Q: What surface of the target, a bacterial thymidine kinase, does this 88-residue minibinder cover?

Target: MAQLYFRYGAMNASKSIQLLTVAHNYEQSGKKVLVFTPAIDDRYGVGKVASRVGISREAIPISDDTDIFAIVAGEESRPHCVLVDEGQFLGKQHVEQLVKIVDELDIPVIVYGLLKDFKNQLFPGSAHLLCEADKIEEIKTVCVYCNKKATHILKFKDGRPVYTGETIEIGGNDTYSSVCRRHYYHPPAAY

Starting binder: GRARLLEVMERLLRKMIKFYREEMGNPFKVEIAEAALKNVLNPPKLDNEEIREIVAIMDWLYEEDGPISDDELQELFDAQNEYLRELQ

Predicted starting complex, target first:
């Protein structure tokens, strides 16, 4: 029976590599997969899922008006799995469409993404995914300042930590680090 | 510091590549590890975000019965944390 998975991790986690590996494993077995990524994520070109190490693949871009269910249902051959990157950027309607893929088409859906923003608030897409997912899994990574698990996103602007402002900024000079809770609230001195 | 971390990353990635190519025949894991190694061997382009992602990839590639021991994985994390403390 198909399930909806939400796999969340820090920014420096191996999320994209894990997604690409799942896609590879299905395709190696001769099984079709569809990969989606939000159109707003254009760091490597619109409609691409990529790791910083340079491994990438084509993906179907999701915009506000994209009907993911209709795309999957309209495929000439049935996908064995649907993979979604950057799920924190999904709208409520998109998460509802993913639920329909699982429940009505009996196709597993795996969503990778972030859990919460630099303000320590859930991304709206992540909140909807937490409400609907059958399986919720944390992809562990290490705090940039110590050996503890990274659970928070620390944002720097002009070398100083910031905890307020716009959640989605494209093309800014800001840097982000994945940190444990202690270093989120007590960061070392900025540069 | 950074040089020690890069040396540990390179050494362990080469062990992983050899294992996945020769013992398991897993070409996709070889591709991943080789891509990581290529970046480690090009230090002028390698930023701290990429280093952290490569360490996370190496942790994900780690297998209990694989080519990397628990002590070697801990050596990797210790080297990363030593470097990060130098940036504080």
């Amino acid at each position: 029976m198909a399930q909806l998975y939400f796999r969340y991790g820090a920014m420096n986690a191996s999320k994209s590599i894990q997604l690409l590996t799942v896609a590879h494993n299905y395709e190696q077995s001769g099984k079709k997969v569809l990969v989606f990524t939000p159109a707003i994520d254009d760091r490597y070109g619109v409609g691409k899922v990529a790791s910083r190490v340079g491994i990438s693949r084509e993906a179907i871009p999701i915009s506000d008006d994209t009907d993911i269910f209709a795309i999957v249902a309209g495929e000439e051959s049935r996908p064995h799995c649907v993979l979604v990157d950057e799920g924190q950027f999904l709208g409520k309607q998109h998460v509802e469409q993913l639920v329909k893929i699982v429940d009505e088409l009996d196709i597993p859906v795996i969503v990778y993404g972030l859990l919460k923003d630099f303000k320590n608030q859930l991304f709206p897409g992540s909140a909807h995914l937490l409400c609907e997912a059958d399986k919720i899994e944390e992809i562990k990574t290490v705090c940039v300042y110590c050996n503890k698990k990274a659970t928070h996103i620390l944002k720097f602007k002009d070398g100083r930590p910031v905890y307020t402002g716009e959640t989605i900024e494209i093309g800014g000079n800001d840097t982000y680090s994945s940190v444990c809770r202690r270093h989120y609230y007590h960061p070392p001195a900025a540069y | 510091g950074r040089a020690r971390l890069l040396e540990v990353m390179e050494r362990l990635l080469r062990k992983m590549i050899k294992f996945y190519r020769e013992e398991m025949g897993n070409p996709f894991k070889v591709e991943i590890a080789e891509a990581a190694l290529k970046n480690v061997l090009n230090p002028p382009k390698l930023d701290n975000e990429e280093i952290r992602e490569i360490v996370a990839i190496m942790d994900w590639l780690y297998e209990e019965d694989g080519p990397i021991s628990d002590d070697e994985l801990q050596e990797l994390f210790d080297a990363q944390n030593e470097y990060l403390r130098e940036l504080q």

A: The binder's second and third helices cover the target's stretch from Asn12 to His24, mostly helical, and a neighbouring segment from Ser51 to Ile55. Its fourth helix lies against the target loop carrying Val142, Val144 and Tyr145. All the structures and binding outcomes here are computed predictions, with no measurement behind them.

Q: What does the first trial show, with valine in place of the binder's Asn81?

A: It scores about level with the start, which stays the best design so far. On the fourth helix, asparagine only grazes the target loop, while valine rests against its Tyr145 and Cys146. The added nonpolar contact brings no evident benefit.

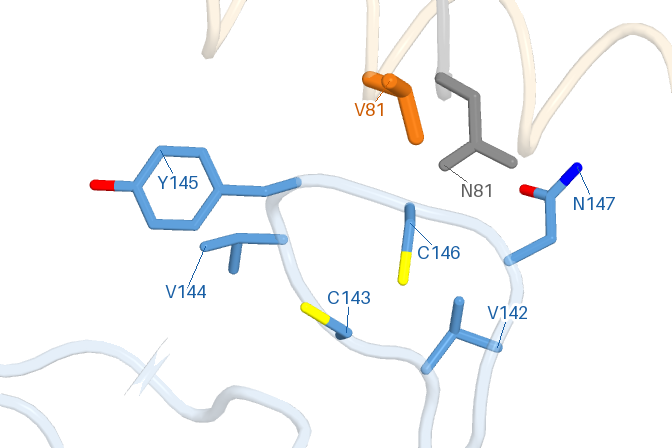
Valine (orange) in place of Asn81 (gray), with target residues Val142 to Asn147 in blue. Here and below, any dashes link polar atoms that lie close in one sampled model; some don't hold up in repeat predictions, and the text doesn't count them.

Q: What about lysine in place of Arg52 and isoleucine in place of Glu53, on the binder's third helix?

A: The pair scores far below the start and has no reliably predicted pose. Beforehand, binder Arg52 touches target Asn12, while Glu53 hydrogen-bonds to target Ser51 and meets the target's own Arg52 through a salt bridge and a backbone hydrogen bond. Isoleucine's side chain can form none of those, a plausible cause, though the replacements aren't separated.

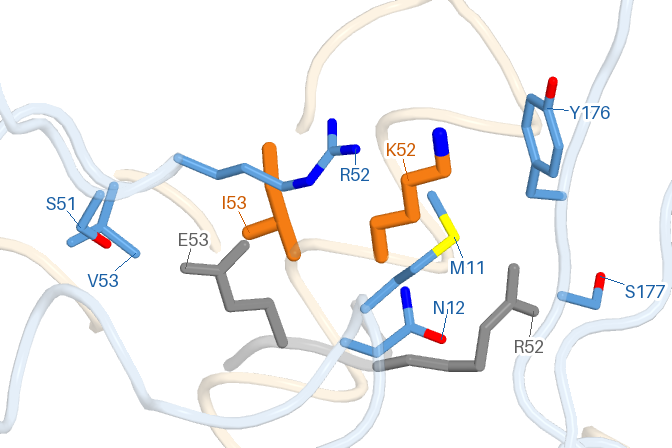
Lysine and isoleucine in place of Arg52 and Glu53, laid onto the earlier pose near target Asn12, Ser51 and Arg52.

Q: And glutamine in place of the binder's Asp59?

A: That scores above the start and becomes the best design so far. Aspartate, on the third helix, makes no lasting contact, whereas glutamine just reaches target Lys140, Thr141 and Val142. Extra length or the loss of charge may help, but such light contacts explain little.

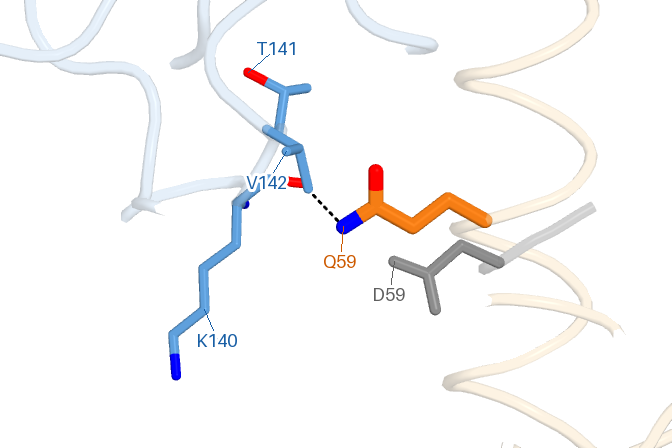
Glutamine in place of Asp59, with target Lys140, Thr141 and Val142.

Q: With Gln59 kept, how does the binder fare with asparagine in place of Phe28 and isoleucine in place of Arg85?

A: It scores far below the best design so far. Phe28, on the second helix, covers target Leu20, Thr21 and His24. Asparagine hydrogen-bonds to Thr21 and touches His24, but leaves Leu20. Binder position 85 has no stable contact either way, so the lost ring is the likelier, though unproven, cause.

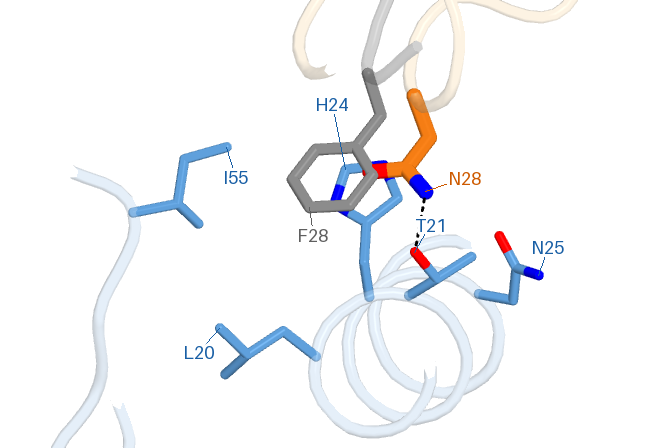
Asparagine in place of Phe28, beside target Leu20, Thr21 and His24.

Q: What if the only replacement is histidine in place of Phe28?

A: The design scores about the same, and phenylalanine stays. Histidine also gives up target Leu20, but lies against both Thr21 and His24 and hydrogen-bonds to Thr21. This suggests that a flat ring suits the site even when it is polar.

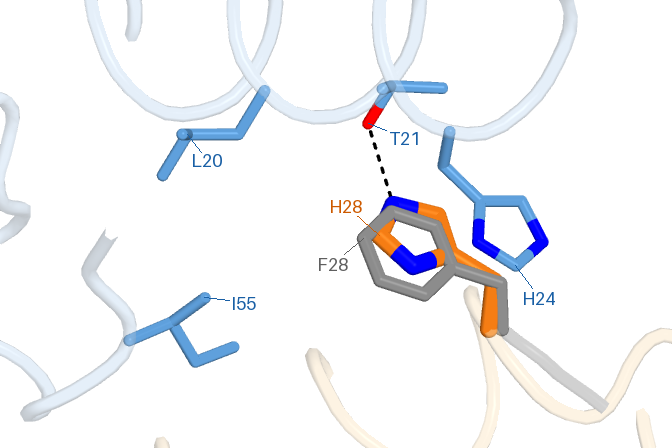
Histidine in place of Phe28, beside target Leu20, Thr21 and His24.

Q: How does isoleucine in place of Ala36 do, on the same binder helix?

A: It scores below the best design so far. Alanine only brushes target Val53. Isoleucine presses against it, but the binder's neighbouring Ala35 loses its own contact there. The bulkier side chain may be displacing packing that already fits.

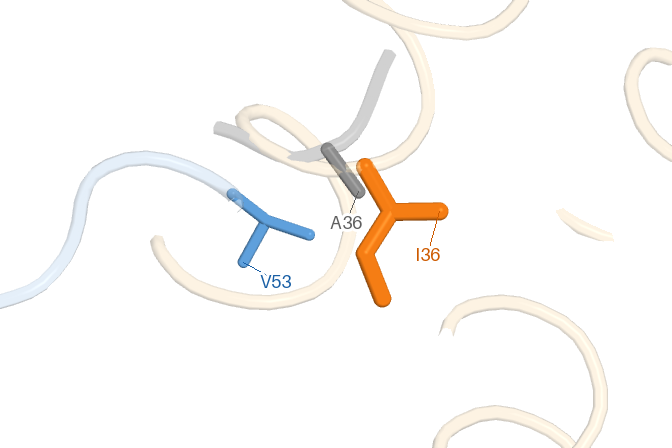
Isoleucine in place of Ala36, next to target Val53.

Q: Suppose the binder has alanine in place of Asn39 and leucine in place of Trp60?

A: Then it scores far below the best design so far. Alanine loses Asn39's hydrogen bond to the backbone of target Val53. On the third helix, Trp60 spans target Ile17, Gln18 and Thr21, while the smaller leucine reaches only Gln18. Either loss could contribute.

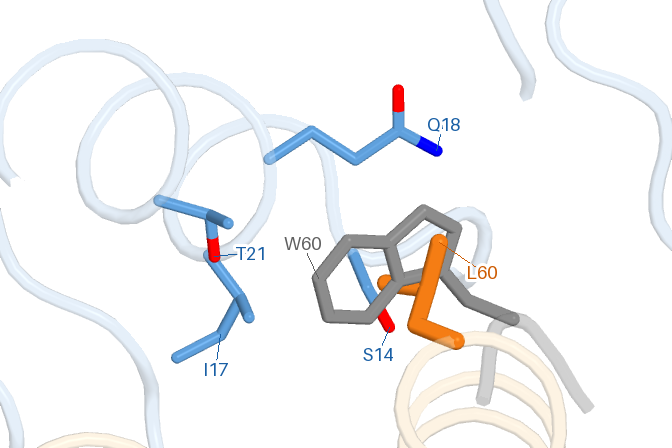
Leucine in place of Trp60, with target Ile17, Gln18 and Thr21.

Q: What happens with arginine in place of the binder's Glu53?

A: This trial scores far below the best design so far, and the binder cannot be placed with confidence. Glutamate's carboxylate suits the hydroxyl of target Ser51 and the positive charge of target Arg52. A long, positive side chain probably disrupts that network and repels the target arginine.

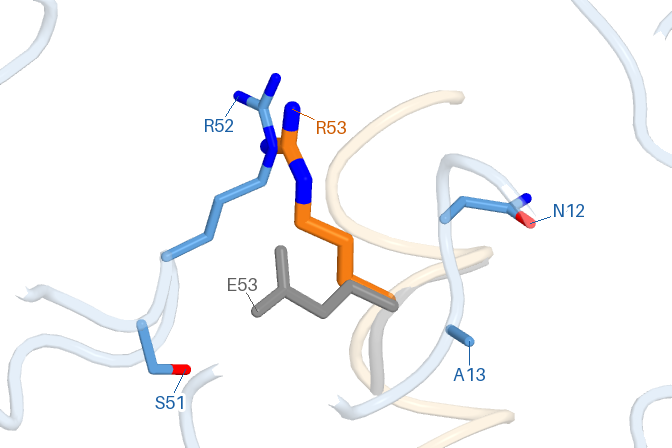
Arginine in place of Glu53, laid onto the earlier pose near target Ser51 and Arg52.

Q: And phenylalanine in place of the binder's Arg52?

A: It scores below the best design so far. In that design, the arginine touches target Asn12 and hydrogen-bonds to Ser177 and the backbone of Tyr176. Phenylalanine exchanges these for contact with target Val144, and binder Glu53 loses its bond to Ser51. Nonpolar packing alone seems a poor substitute.

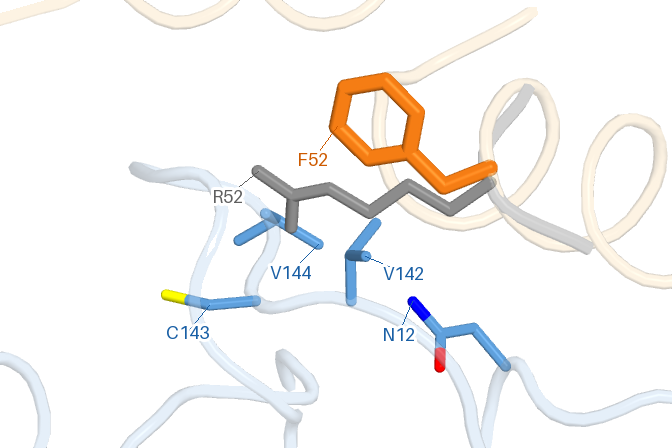
Phenylalanine in place of Arg52, with the old binder laid onto the new pose near target Asn12 and Val144.

Q: Where does threonine in place of the binder's Trp60 score?

A: Far below the best design so far. Threonine hydrogen-bonds to the backbone of target Ala13 and still touches Gln18, but gives up Ile17 and Thr21. Binder Asn39 also loses its bond to target Val53. As a lone replacement, this points to the value of tryptophan's broad ring across the target helix.

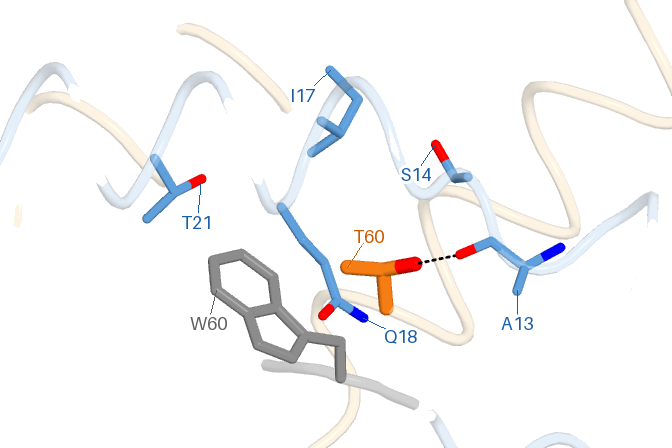
Threonine in place of Trp60, with target Ala13, Ile17, Gln18 and Thr21.

Q: What about histidine in place of the binder's Glu53?

A: That scores below the best design so far. Histidine keeps the hydrogen bond to target Ser51 and adds bonds to the backbones of Asn12 and Ala13. It still touches target Arg52, but without glutamate's salt bridge or backbone bond, and the new contacts apparently don't compensate.

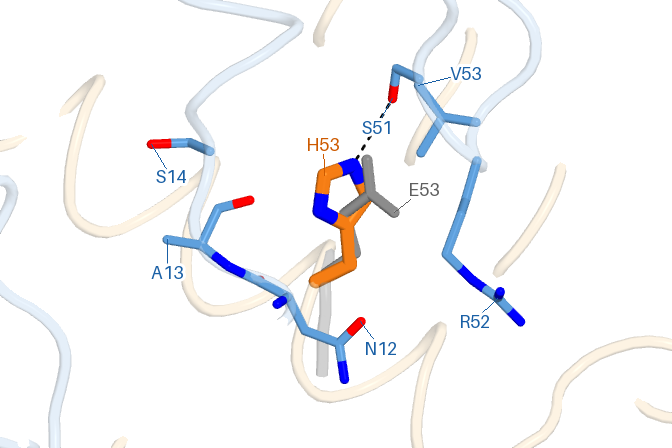
Histidine in place of Glu53, among target Asn12, Ala13, Ser51 and Arg52.

Q: How does the binder do with threonine in place of Phe28 and asparagine in place of Arg52?

A: Together they score far below the best design so far. Threonine touches target Thr21 and hydrogen-bonds to His24, but misses Leu20. Asparagine, perhaps too short, loses arginine's contacts with target Asn12, Tyr176 and Ser177 and merely skims Met11. The blame can't be divided between them.

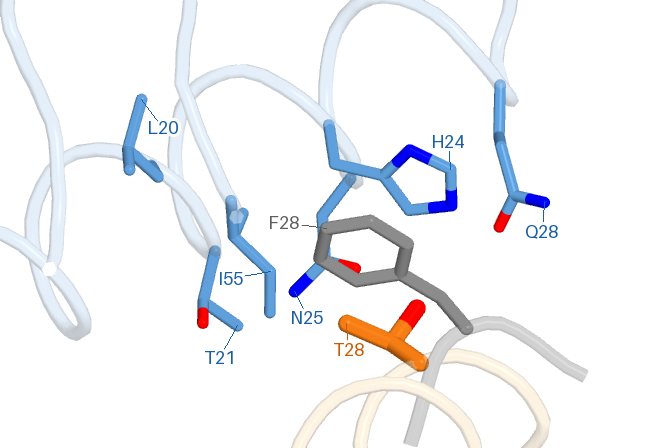
Threonine in place of Phe28, beside target Leu20, Thr21 and His24.

Q: And asparagine in place of the binder's Ile57?

A: The variant scores far below the best design so far, with no dependable pose. Ile57 sits on the third helix against target Ile17 and Val53, linking the target's helix with its neighbouring segment. Burying a polar amide between those hydrocarbon side chains is probably costly.

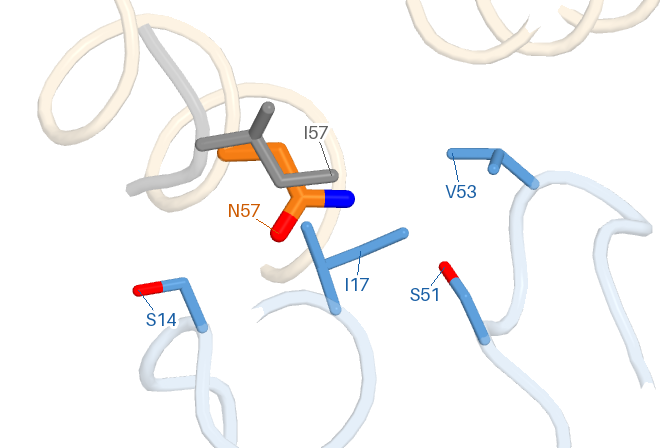
Asparagine in place of Ile57, with target Ser14, Ile17, Ser51 and Val53.

Q: What comes of leucine in place of Ala35 and threonine in place of Ala56 in the binder?

A: This pair scores far below the best design so far. Leucine keeps alanine's contacts with target Val53 and Ile55, and threonine keeps target Ala13 while adding a hydrogen bond to Thr141. However, binder Ile32 leaves target Ile55, and binder Arg52 leaves target Asn12. Either larger side chain may crowd the interface.

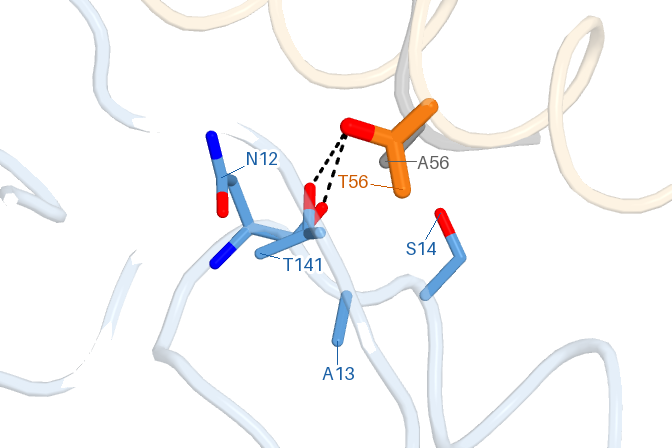
Threonine in place of Ala56, near target Ala13 and Thr141.

Q: How about threonine in place of the binder's Glu50?

A: It scores above the best design so far and is carried forward with Gln59. Early in the third helix, glutamate lies against target Arg52 without forming a salt bridge. Threonine keeps that contact and adds a hydrogen bond, which may explain the gain. Binder Glu49 now touches that arginine too, although Glu53 loses its salt bridge to it.

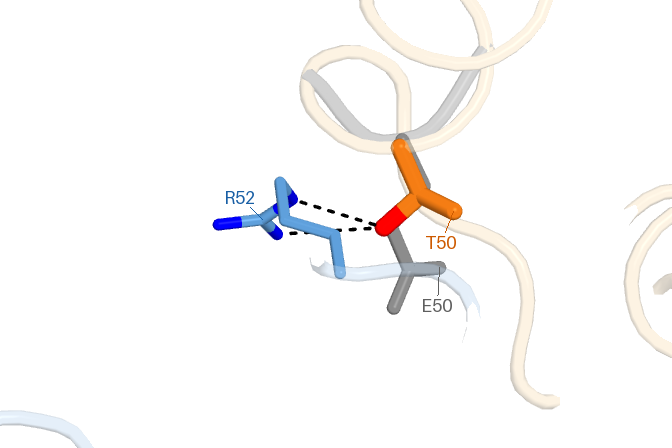
Threonine in place of Glu50, next to target Arg52.

Q: On that binder, what about isoleucine in place of Phe28 and aspartate in place of Asn81?

A: The combination scores far below the best design so far. Isoleucine keeps target His24 but loses Leu20 and Thr21, while binder position 81 hydrogen-bonds to target Asn147 both before and after. The contacts implicate the missing ring, though aspartate's charge could also matter.

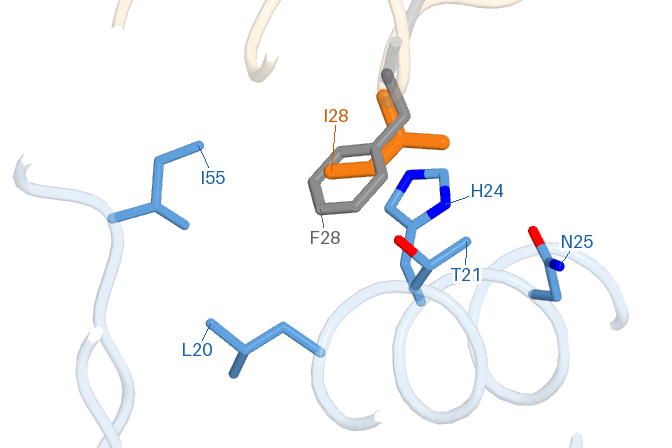
Isoleucine in place of Phe28, beside target Leu20, Thr21 and His24.

Q: What if the binder takes glutamine in place of Arg52 and phenylalanine in place of Leu84?

A: It scores above the best design so far, and both replacements are kept. Glutamine retains target Asn12, reaches Val144, and hydrogen-bonds to Ser177 and the backbones of Tyr176 and Ser178. Its amide can both donate and accept, which may suit that strand. On the fourth helix, phenylalanine adds target Tyr145 to leucine's contact with Val144. Either replacement could supply the gain, which comes despite binder Thr50 losing its hydrogen bond.

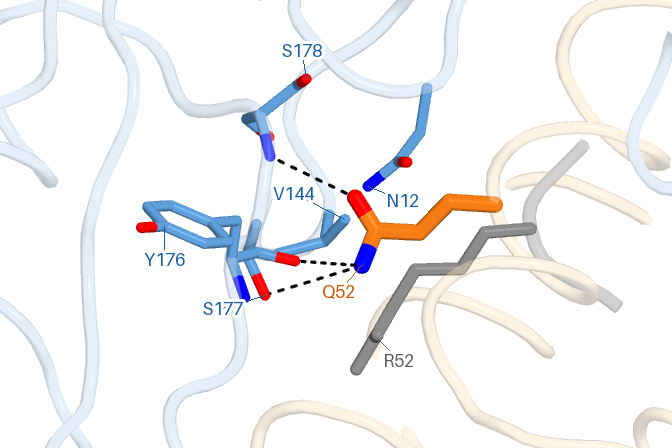
Glutamine in place of Arg52, with target Asn12, Val144 and Tyr176 to Ser178.

Q: And aspartate in place of Glu49 with threonine in place of Gln74?

A: That binder scores about even with the best design so far, so neither is kept. Aspartate preserves the salt bridge to target Arg52 and trades a hydrogen bond with the target's Tyr176 backbone for one with Asn12. Threonine loses glutamine's bond to target Asn147, but binder Asp78 picks one up. The exchanges may cancel out.

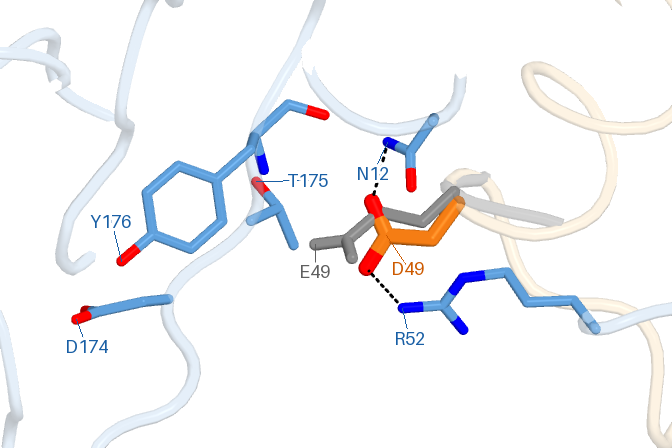
Aspartate in place of Glu49, near target Asn12, Arg52 and Tyr176.

Q: Which design is best overall?

A: The one carrying Thr50, Gln52, Gln59 and Phe84. It scores far above the start, and its interface is predicted with confidence. There, Gln59 rests on target Thr141 and hydrogen-bonds to the backbone of Val142.

Final binder: GRARLLEVMERLLRKMIKFYREEMGNPFKVEIAEAALKNVLNPPKLDNETIQEIVAIMQWLYEEDGPISDDELQELFDAQNEYFRELQ

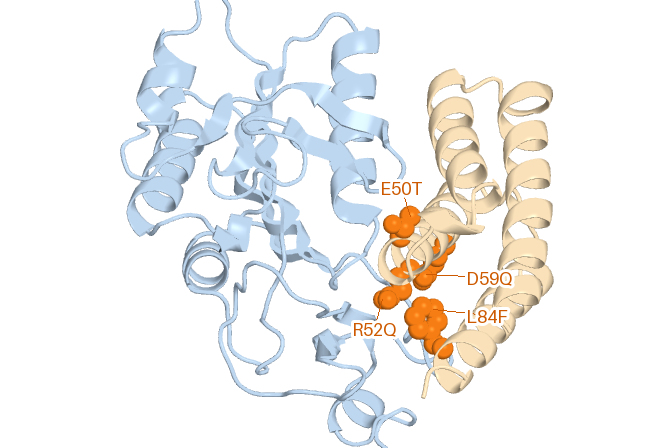
The final complex, with the target pale blue, the binder pale orange and side chains that differ from the start as orange spheres.

Q: So what does this target want from a binder?

A: The predictions favor a nonpolar core, with binder Ile57 against target Ile17 and Val53, Trp60 across the target helix, and a flat ring, phenylalanine or histidine, at position 28. Beside that core they favor Glu53 facing target Ser51 and Arg52, and neutral polar side chains at positions 50 and 59. Gln52 against the target strand and Phe84 on the target loop are supported as a pair.

They disfavor a polar residue at binder position 57, a small one at 60, a positive charge at 53 and a purely nonpolar ring at 52. Extra bulk also looks unwelcome at Ala36, and at Ala35 and Ala56 together. Above all, they argue against trading broad nonpolar packing in the core for a new hydrogen bond.